The starting design was an antibody Fv modelled against an anti-sigma factor antagonist from Micromonosporaceae.

Target: MAEFAATISEGPGHIRVALAGDCDLAVRDQLSEALLAAVSRCETVVVDLTAVDFLDSSGLHGLVAAHRAAIARGGRLFVENPTGSVAAVLDLTGVGGLLSRNGQGHDPAGGEDR

Starting design: VH: QVQLVQSGAEVKKPGSSVKVSCKASGGSSELRNLSWVRQAPGQGLEWMGWINTEYGLYNYAQKFQGRVIITADESSNTAYMELNSLKSEDTAVYYCAKLSELTEYEGGELKELNYPIWGQGTMVTVSS VL: DIVLTQTPLSLPVSLGDQASISCRSSQSYDNSWYGSEQHWYLQKPGQSPKLLIYKVSNRFSGVPDRFSGSGSGTDFTLKISRVEAEDLGVYFCSQKLWNGYMTFGAGTKLELK

Predicted complex (target, then binder):
């Protein structure tokens, strides 16, 4: 049984959110709640995708929303350790560039008020 | 089959603006990873920018920052590229294109784009 | 922005020759999660560009096996083992980043001597 889990732990200067299982519509509220709680507690949030087996558009929207919430409060959120289909989806959508450790902490340069 | 159909050729005066449309048709159409690329006569390809409306993502090449606006109307499945303050060196064929090898992820399986998809091109001529 | 430098810009050949085109990126942007998004296109007069090689070394459907791609990091190469008349045109290297940003080299014109 691939049950969704979000495990929060603290590290030096950051909060780590380890996600497991399927990050889809069924867990959208749990995912969002865990990520936003982490964002409110620390300037730097690292989302560990090592144990994530499946990531769909609902999961991606949750990650993007949490990233934008972090930016809005002057912090940052990025992901680590995607593999297989999760890594492919991040690349396909362009979201991987937004959420990478080496990514910019703000919207792309063409993202002026719309 | 997915097709990208662009608006027709335009002749513009220096200092004016042009807005080129790109409509995706022929299936379940998506504005994901849609790029705009231009090619001046006898010159190479220049990437101008990219849009993914599903996630609100946009990016422009530095050369066009402040002059280009890429937008989309999801209800009509149409993207637009607007280039302002036109100069003679902006004379080019403008393409919209889906240049990603992968187009979607579905049900735990990857779906691949079999080949890139280019619009037919829109010639924009800027002359005094 | 990433700059792709192609060499040579013009490559005169005789039919049957081997040909080699270099593409050098100003920065290494290998996609560490999913692999490199370095590609090669051929454009013939009056046509849109056609994909030849994707992700460094993979031939696109219908591309003859006389075409091969190689490279890593910042250095990429396209080779044609025996040039045929249909191979003439302008070759572009390209590179795409995870954030949707993309760039093209200036092109290499493969032409008869």
């Amino acid at each position: 049984m691939a049950e969704f889990a979000a495990t929060i732990s603290e590290g030096p200067g950051h909060i780590r959110v380890a996600l497991a299982g399927d990050c889809d519509l069924a867990v959208r509220d749990q995912l969002s709640e865990a990520l936003l709680a982490a964002v409110s507690r620390c300037e730097t949030v690292v989302v560990d995708l090592t144990a994530v087996d499946f990531l769909d558009s609902s999961g991606l929207h949750g990650l993007v929303a949490a990233h934008r919430a972090a930016i809005a409060r002057g912090g940052r959120l990025f992901v680590e350790n995607p593999t297989g289909s999760v890594a492919a989806v991040l690349d396909l959508t362009g979201v991987g560039g937004l959420l990478s450790r080496n990514g910019q902490g703000h919207d792309p340069a063409g993202g002026e008020d719309r | 089959q997915v097709q990208l159909v662009q608006s027709g050729a335009e002749v513009k005066k220096p200092g004016s603006s042009v807005k080129v449309s790109c409509k995706a048709s022929g299936g379940s159409s998506e504005l994901r990873n849609l790029s705009w690329v231009r090619q001046a006569p006898g010159q190479g390809l220049e990437w101008m920018g990219w849009i993914n409306t599903e996630y609100g993502l946009y990016n422009y090449a530095q050369k066009f920052q402040g002059r280009v606006i890429i937008t989309a109307d999801e209800s009509s499945n149409t993207a637009y590229m607007e280039l302002n303050s036109l100069k003679s060196e902006d004379t080019a064929v403008y393409y919209c294109a889906k240049l990603s090898e992968l187009t979607e992820y579905e049900g735990g399986e990857l779906k691949e784009l079999n080949y890139p998809i280019w619009g037919q091109g829109t010639m924009v001529t800027v002359s005094s | 922005d990433i700059v792709l430098t192609q060499t040579p810009l013009s490559l005169p050949v005789s039919l049957g020759d081997q040909a080699s085109i270099s593409c050098r990126s100003s920065q290494s942007y290998d996609n560490s999660w999913y692999g490199s998004e370095q590609h090669w296109y051929l454009q013939k007069p009056g046509q849109s560009p056609k994909l030849l090689i994707y992700k460094v070394s993979n031939r696109f459907s219908g591309v003859p096996d006389r075409f091969s791609g190689s490279g890593s990091g910042t250095d990429f190469t396209l080779k044609i083992s025996r040039v045929e008349a249909e191979d003439l045109g302008v070759y572009f290297c390209s590179q795409k980043l995870w954030n949707g940003y993309m760039t093209f080299g200036a092109g290499t014109k493969l032409e008869l001597k």

Numbering is sequential along each chain; binder residues carry VH or VL, and unprefixed residues are the target's. The Fv sat mainly on the helical stretch from A87 to L98. VH N33 and VH N52 hydrogen-bonded to the backbone of L92 and T93, while VH Y55 reached the neighbouring helix at L60 and H61. VL W33, VL Y34 and VL W98 covered the surface around A87, D91 and G96.

All structures and shifts in binding were computed, and none was checked by experiment. Each design was compared with the template, the best design up to that point.

## Design 1

In VH Y55I + VL N99P, the tyrosine had packed against L60, H61, T93 and V95, and the asparagine had grazed G94 and G97. The design ranked far worse and could not be placed reliably. Isoleucine may have filled the tyrosine's site poorly, or proline may have distorted its loop.

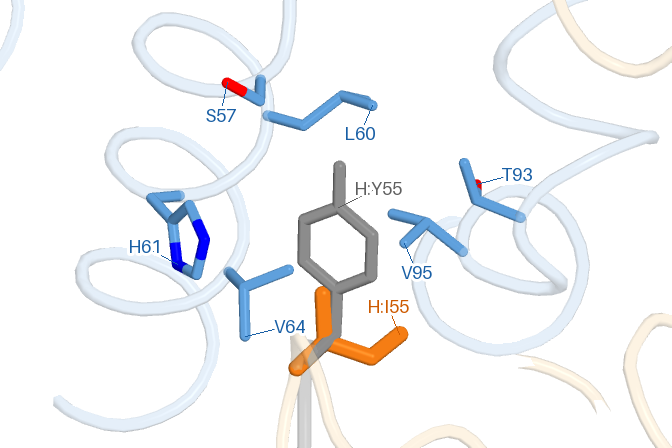
VH Y55I, overlaid on the earlier pose near L60, H61 and V95, with the old side chain gray, the new orange and target residues blue. Here and below, any dashes link polar atoms that lie close in one sampled model; the text goes by what most predictions agree on, which may be fewer bonds.

## Design 2

VH Y55E + VH G108A replaced the same tyrosine and a glycine that brushed F54. It scored far below the template, again without a dependable pose. Burying a carboxylate beside L60 and V95 was probably costly.

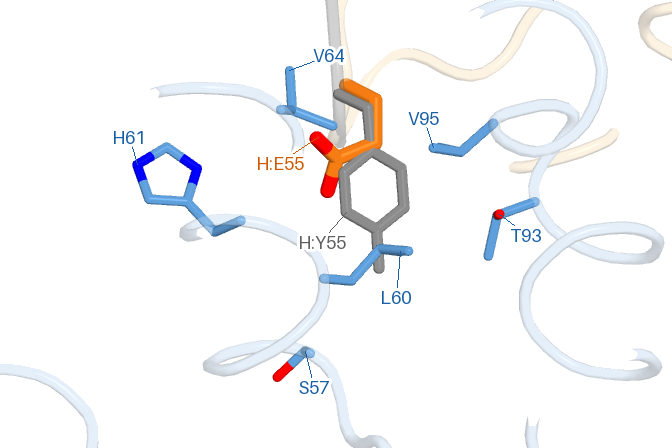
VH Y55E beside L60, H61, T93 and V95.

## Design 3

VH E101Q + VL W98I changed a glutamate without steady contacts and a tryptophan lying on G96, G97 and S100. Predicted affinity rose, and this became the template. The isoleucine kept both glycines and reached D91, while the glutamine made no steady contact. A compact side chain may have fitted better, although removing a negative charge could also have helped.

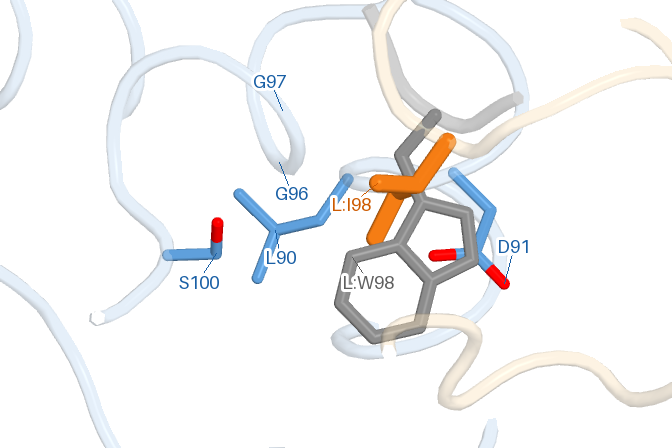
VL W98I near D91, G96, G97 and S100.

## Design 4

Both residues replaced in VH T103E + VH G108I had made only glancing contact, the threonine with L92 and the glycine with F54 and D56. The design ranked worse. The isoleucine packed on F54, but the glutamate found no partner, and its charge or the glycine's lost flexibility may have outweighed that gain.

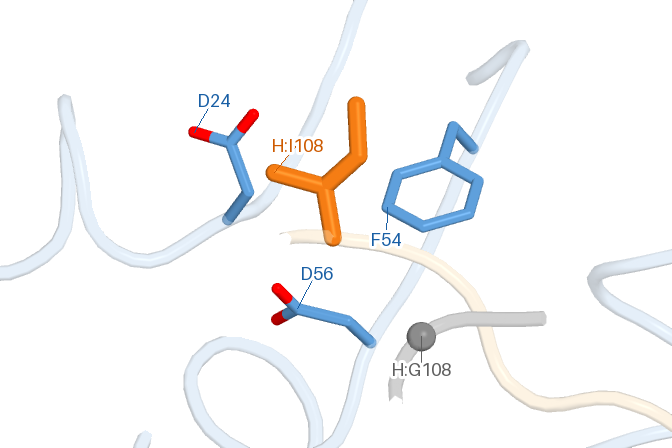
VH G108I near F54 and D56.

## Design 5

VL N31Y + VL E37F replaced an asparagine with no lasting contact and a glutamate skimming L92. Predicted affinity fell. The phenylalanine met D91 and the tyrosine stayed unengaged, while VL W33 lost V79, L90 and G96. The added rings may have displaced that tryptophan.

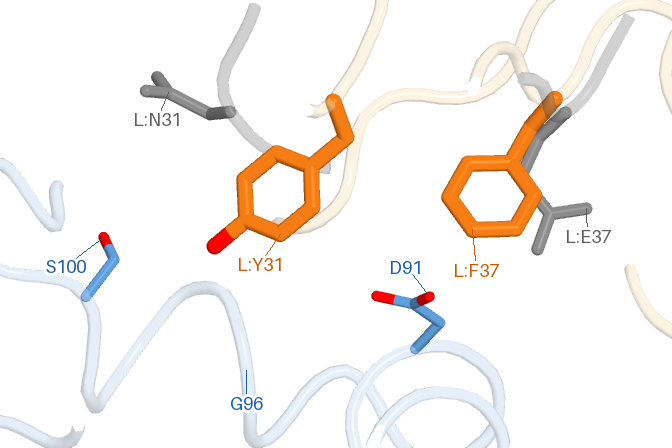
VL N31Y + VL E37F near D91 and G96, with the old binder overlaid on the new pose.

## Design 6

VH N52L + VL Y34S altered the asparagine bonded to the T93 backbone and the tyrosine resting on A88 and D91. It ranked far worse, with no trustworthy pose. Leucine's side chain cannot hydrogen-bond and serine covers little surface, so either loss could have been responsible.

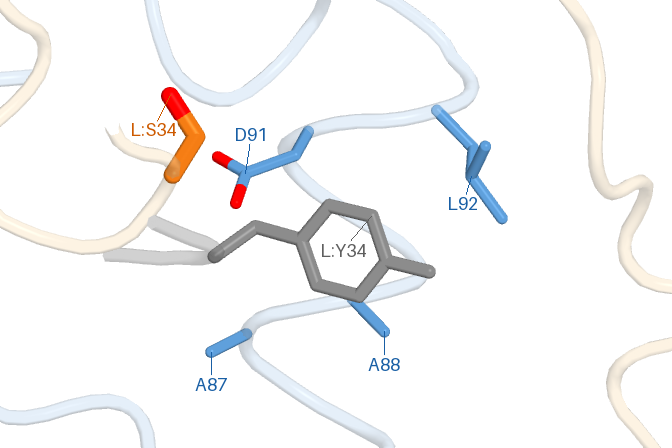
VL Y34S near A87, A88 and D91.

## Design 7

In VL S32H + VL I98L, the serine had grazed D91 and the isoleucine had covered D91, G96 and G97. This scored below the template. The histidine held no contact and the leucine lost G97, hinting that side-chain shape mattered here.

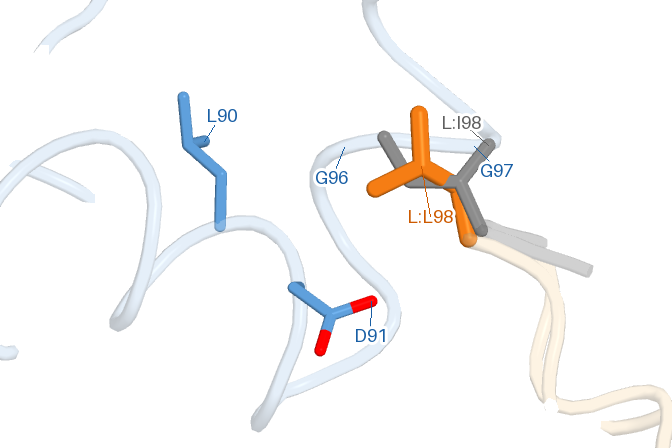
VL I98L beside D91, G96 and G97.

## Design 8

VH N33V + VH E54L + VL E37S replaced the asparagine bonded to the L92 backbone, a VH glutamate brushing S57 and H61, and the VL glutamate near L92. Predicted affinity fell sharply. The valine only grazed L92, the serine only grazed D91, and the leucine made no steady contact. Lost polar interactions were a plausible cause, but no single change could be blamed.

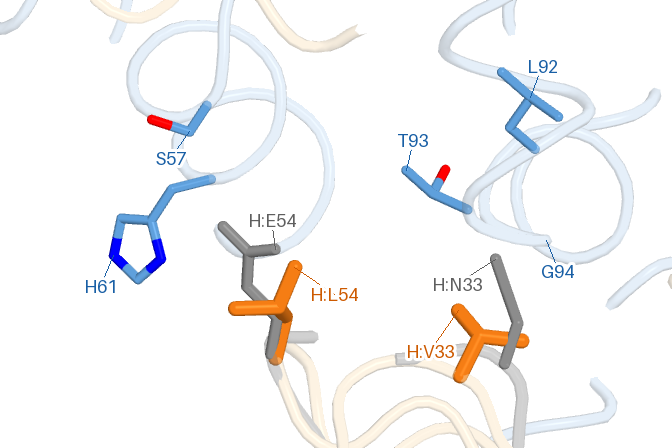
VH N33V + VH E54L near S57, H61, L92 and T93.

## Design 9

VH N33V + VH Y55F paired the same asparagine change with removal of the hydroxyl from the ring against L60, H61, T93 and V95. The design ranked better and became the template. In a shifted pose, the valine packed on T93, and the phenylalanine exchanged T93 for V64 while keeping the backbone hydrogen bond to R68. VH E54 now bonded to H61. Given the isoleucine and glutamate results, this largely nonpolar site seemed to need the ring but not its hydroxyl.

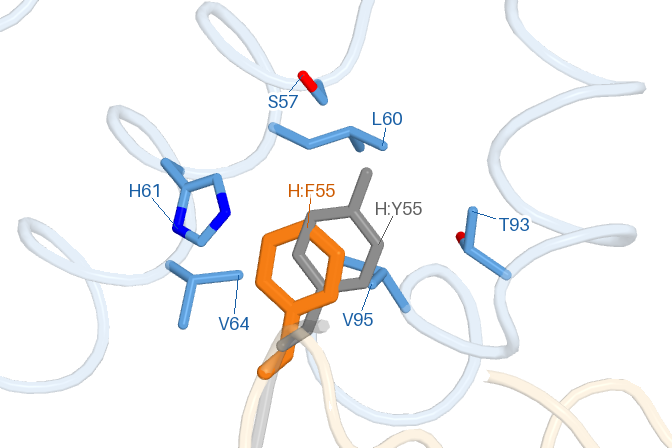
VH Y55F among L60, H61, V64 and V95.

## Design 10

VH N52G + VH L99Y changed the asparagine bonded to T93 and a leucine packed on D91 and L92. It scored far below the template. Neither replacement held a contact, and the bond from VH E54 to H61 disappeared. Glycine probably removed an anchor, and tyrosine may have been too bulky.

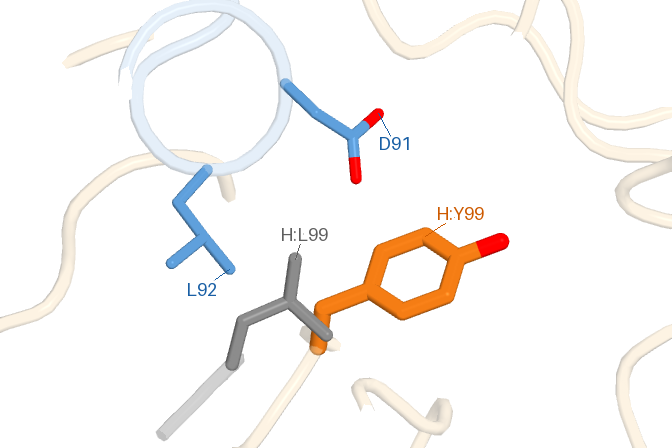
VH L99Y near D91 and L92.

## Design 11

Before VH Y58F + VL I98Q + VL Y101Q, the VH tyrosine lay on H106 and P108, the isoleucine lay on G96 and G97, and the VL tyrosine had no steady partner. The ranking was about the same, so the template stayed. The phenylalanine kept P108 and formed a backbone hydrogen bond with H106, perhaps offsetting the looser contact of VL Q98. VL Q101 remained unengaged.

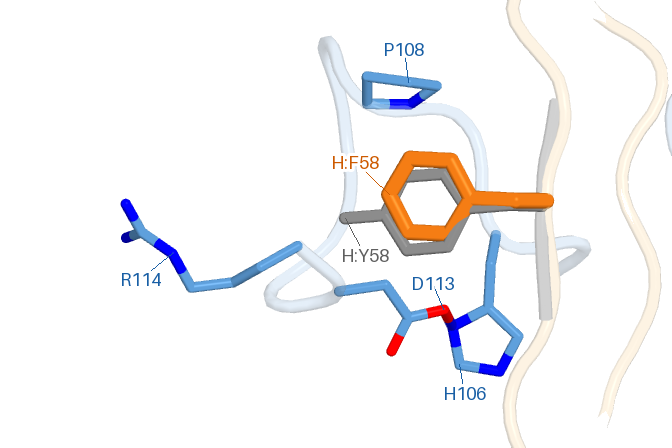
VH Y58F near H106 and P108.

## Design 12

VH Y58F + VH S100V + VL N31D changed that VH tyrosine again, along with a serine grazing L92 and an unengaged asparagine. Predicted affinity was essentially unchanged, and the template was kept. The phenylalanine moved to E112, the valine still grazed L92, and the aspartate bonded to N102. Such exchanges along the target's probably flexible tail seemed to count for little.

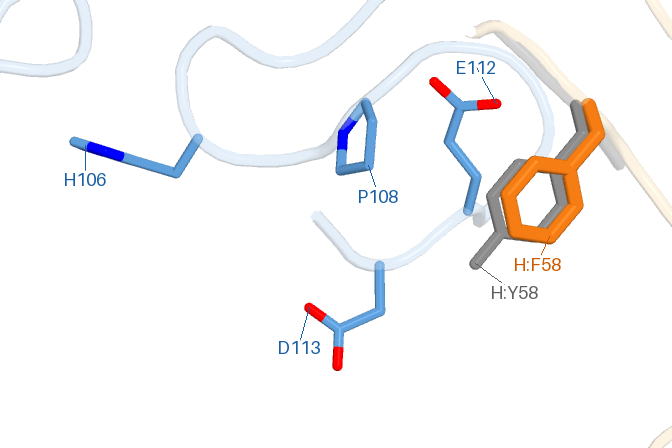
VH Y58F near H106, P108 and E112.

## Design 13

VH E112K + VL K96R replaced a glutamate hydrogen-bonded to the S85 backbone and a lysine salt-bridged to D91. The design ranked worse. The pose shifted, and although the arginine kept the bridge, VH K112 lost S85. The charge reversal was the likelier cause, since lysine cannot accept a hydrogen bond as glutamate does.

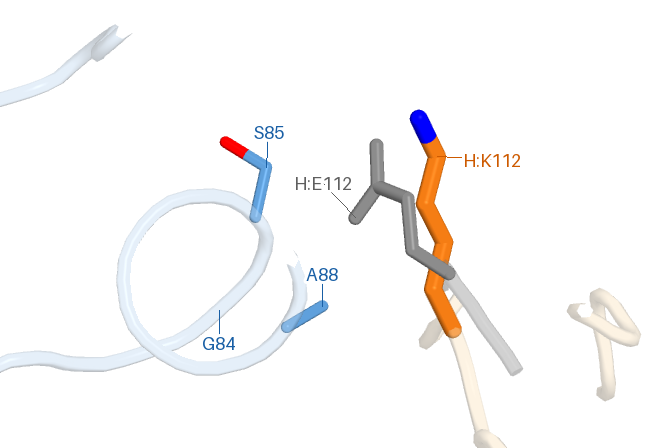
VH E112K near G84, S85 and A88.

## Design 14

In VH E54V + VH Q101G, the glutamate had bonded to H61 and the glutamine had skimmed A88 and L92. Predicted affinity fell steeply. The valine barely reached H61, the glycine held no contact, and the shifted pose pulled VH L99 off D91 and L92. As with leucine earlier, a nonpolar side chain seemed a poor partner for H61, though glycine may also have loosened CDR-H3.

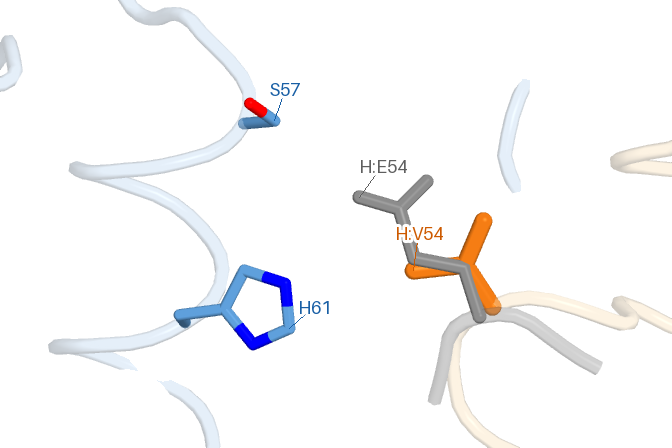
VH E54V near S57 and H61.

## Design 15

VH L31K + VL K96R + VL G100Q changed the lysine bridged to D91, plus a leucine and a glycine that lacked steady contacts. It scored above the template and replaced it. The arginine kept the bridge, the glutamine bonded to the D91 backbone and packed on G94, and VH K31 grazed T93. VH V33 also gained a backbone hydrogen bond with L92. The new bonds plausibly explained the gain, although no change was tested alone.

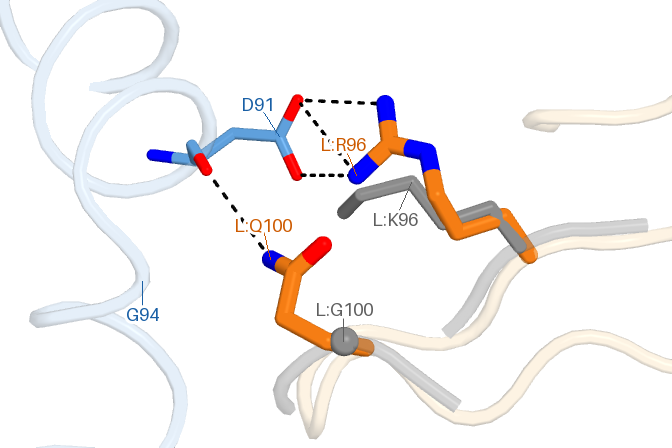
VL K96R + VL G100Q beside D91 and G94.

## Design 16

VH N52P + VH N59H replaced the asparagine bonded to T93 and another packed on H106. The design ranked far worse. The proline merely brushed T93, the histidine brushed Q104, and contacts with R114 were lost. Every replacement of VH N52 had now scored far below its template, suggesting that its hydrogen bond mattered, though each came with a second change.

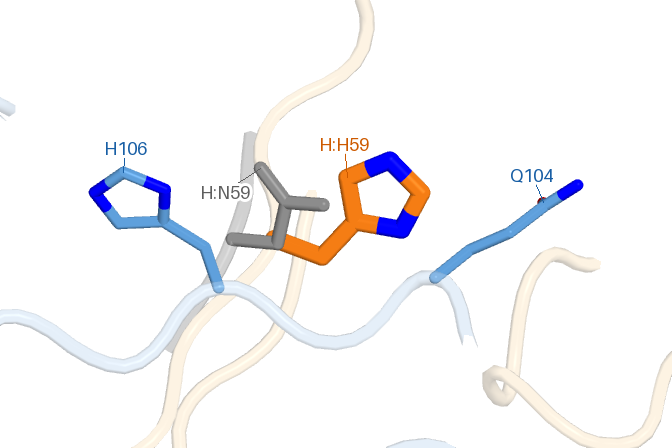
VH N59H near Q104 and H106.

## What the predictions favored

Design 15 was the best overall, ranking far better than the start with a confidently modelled interface. It carried VH L31K + N33V + Y55F + E101Q and VL K96R + W98I + G100Q.

Final design: VH: QVQLVQSGAEVKKPGSSVKVSCKASGGSSEKRVLSWVRQAPGQGLEWMGWINTEFGLYNYAQKFQGRVIITADESSNTAYMELNSLKSEDTAVYYCAKLSQLTEYEGGELKELNYPIWGQGTMVTVSS VL: DIVLTQTPLSLPVSLGDQASISCRSSQSYDNSWYGSEQHWYLQKPGQSPKLLIYKVSNRFSGVPDRFSGSGSGTDFTLKISRVEAEDLGVYFCSQRLINQYMTFGAGTKLELK

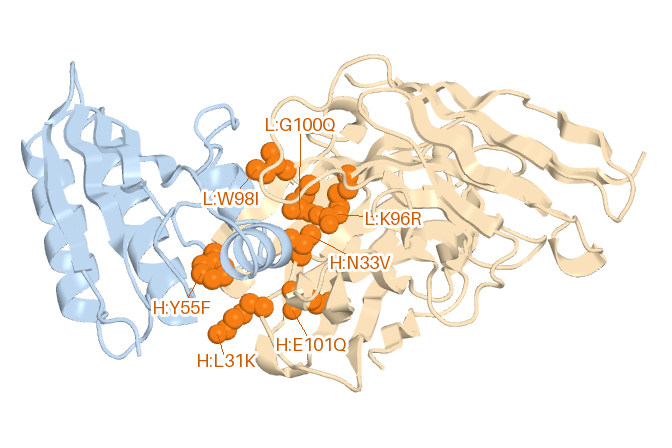
The final complex, with the target pale blue, the binder pale orange and side chains differing from the start as orange spheres.

The predictions favored a binder that gripped the backbone from D91 to T93, through VL Q100, the main chain of VH V33 and the amide of VH N52. They also favored a positive residue at VL 96 facing D91, an aromatic ring at VH 55 against L60, H61 and V95, and glutamates at VH 54 and VH 112 for H61 and S85. VL W33 and VL Y34 supplied broad aromatic packing, and the compact VL I98 lay over G96.

The changes to avoid, judged always from combinations, were replacing VH N52, removing the ring at VH 55, making VH 54 nonpolar, reversing the charge at VH 112, and adding bulk at VH 99 or near VL W33. Rearranging contacts with the target's tail brought no clear predicted gain.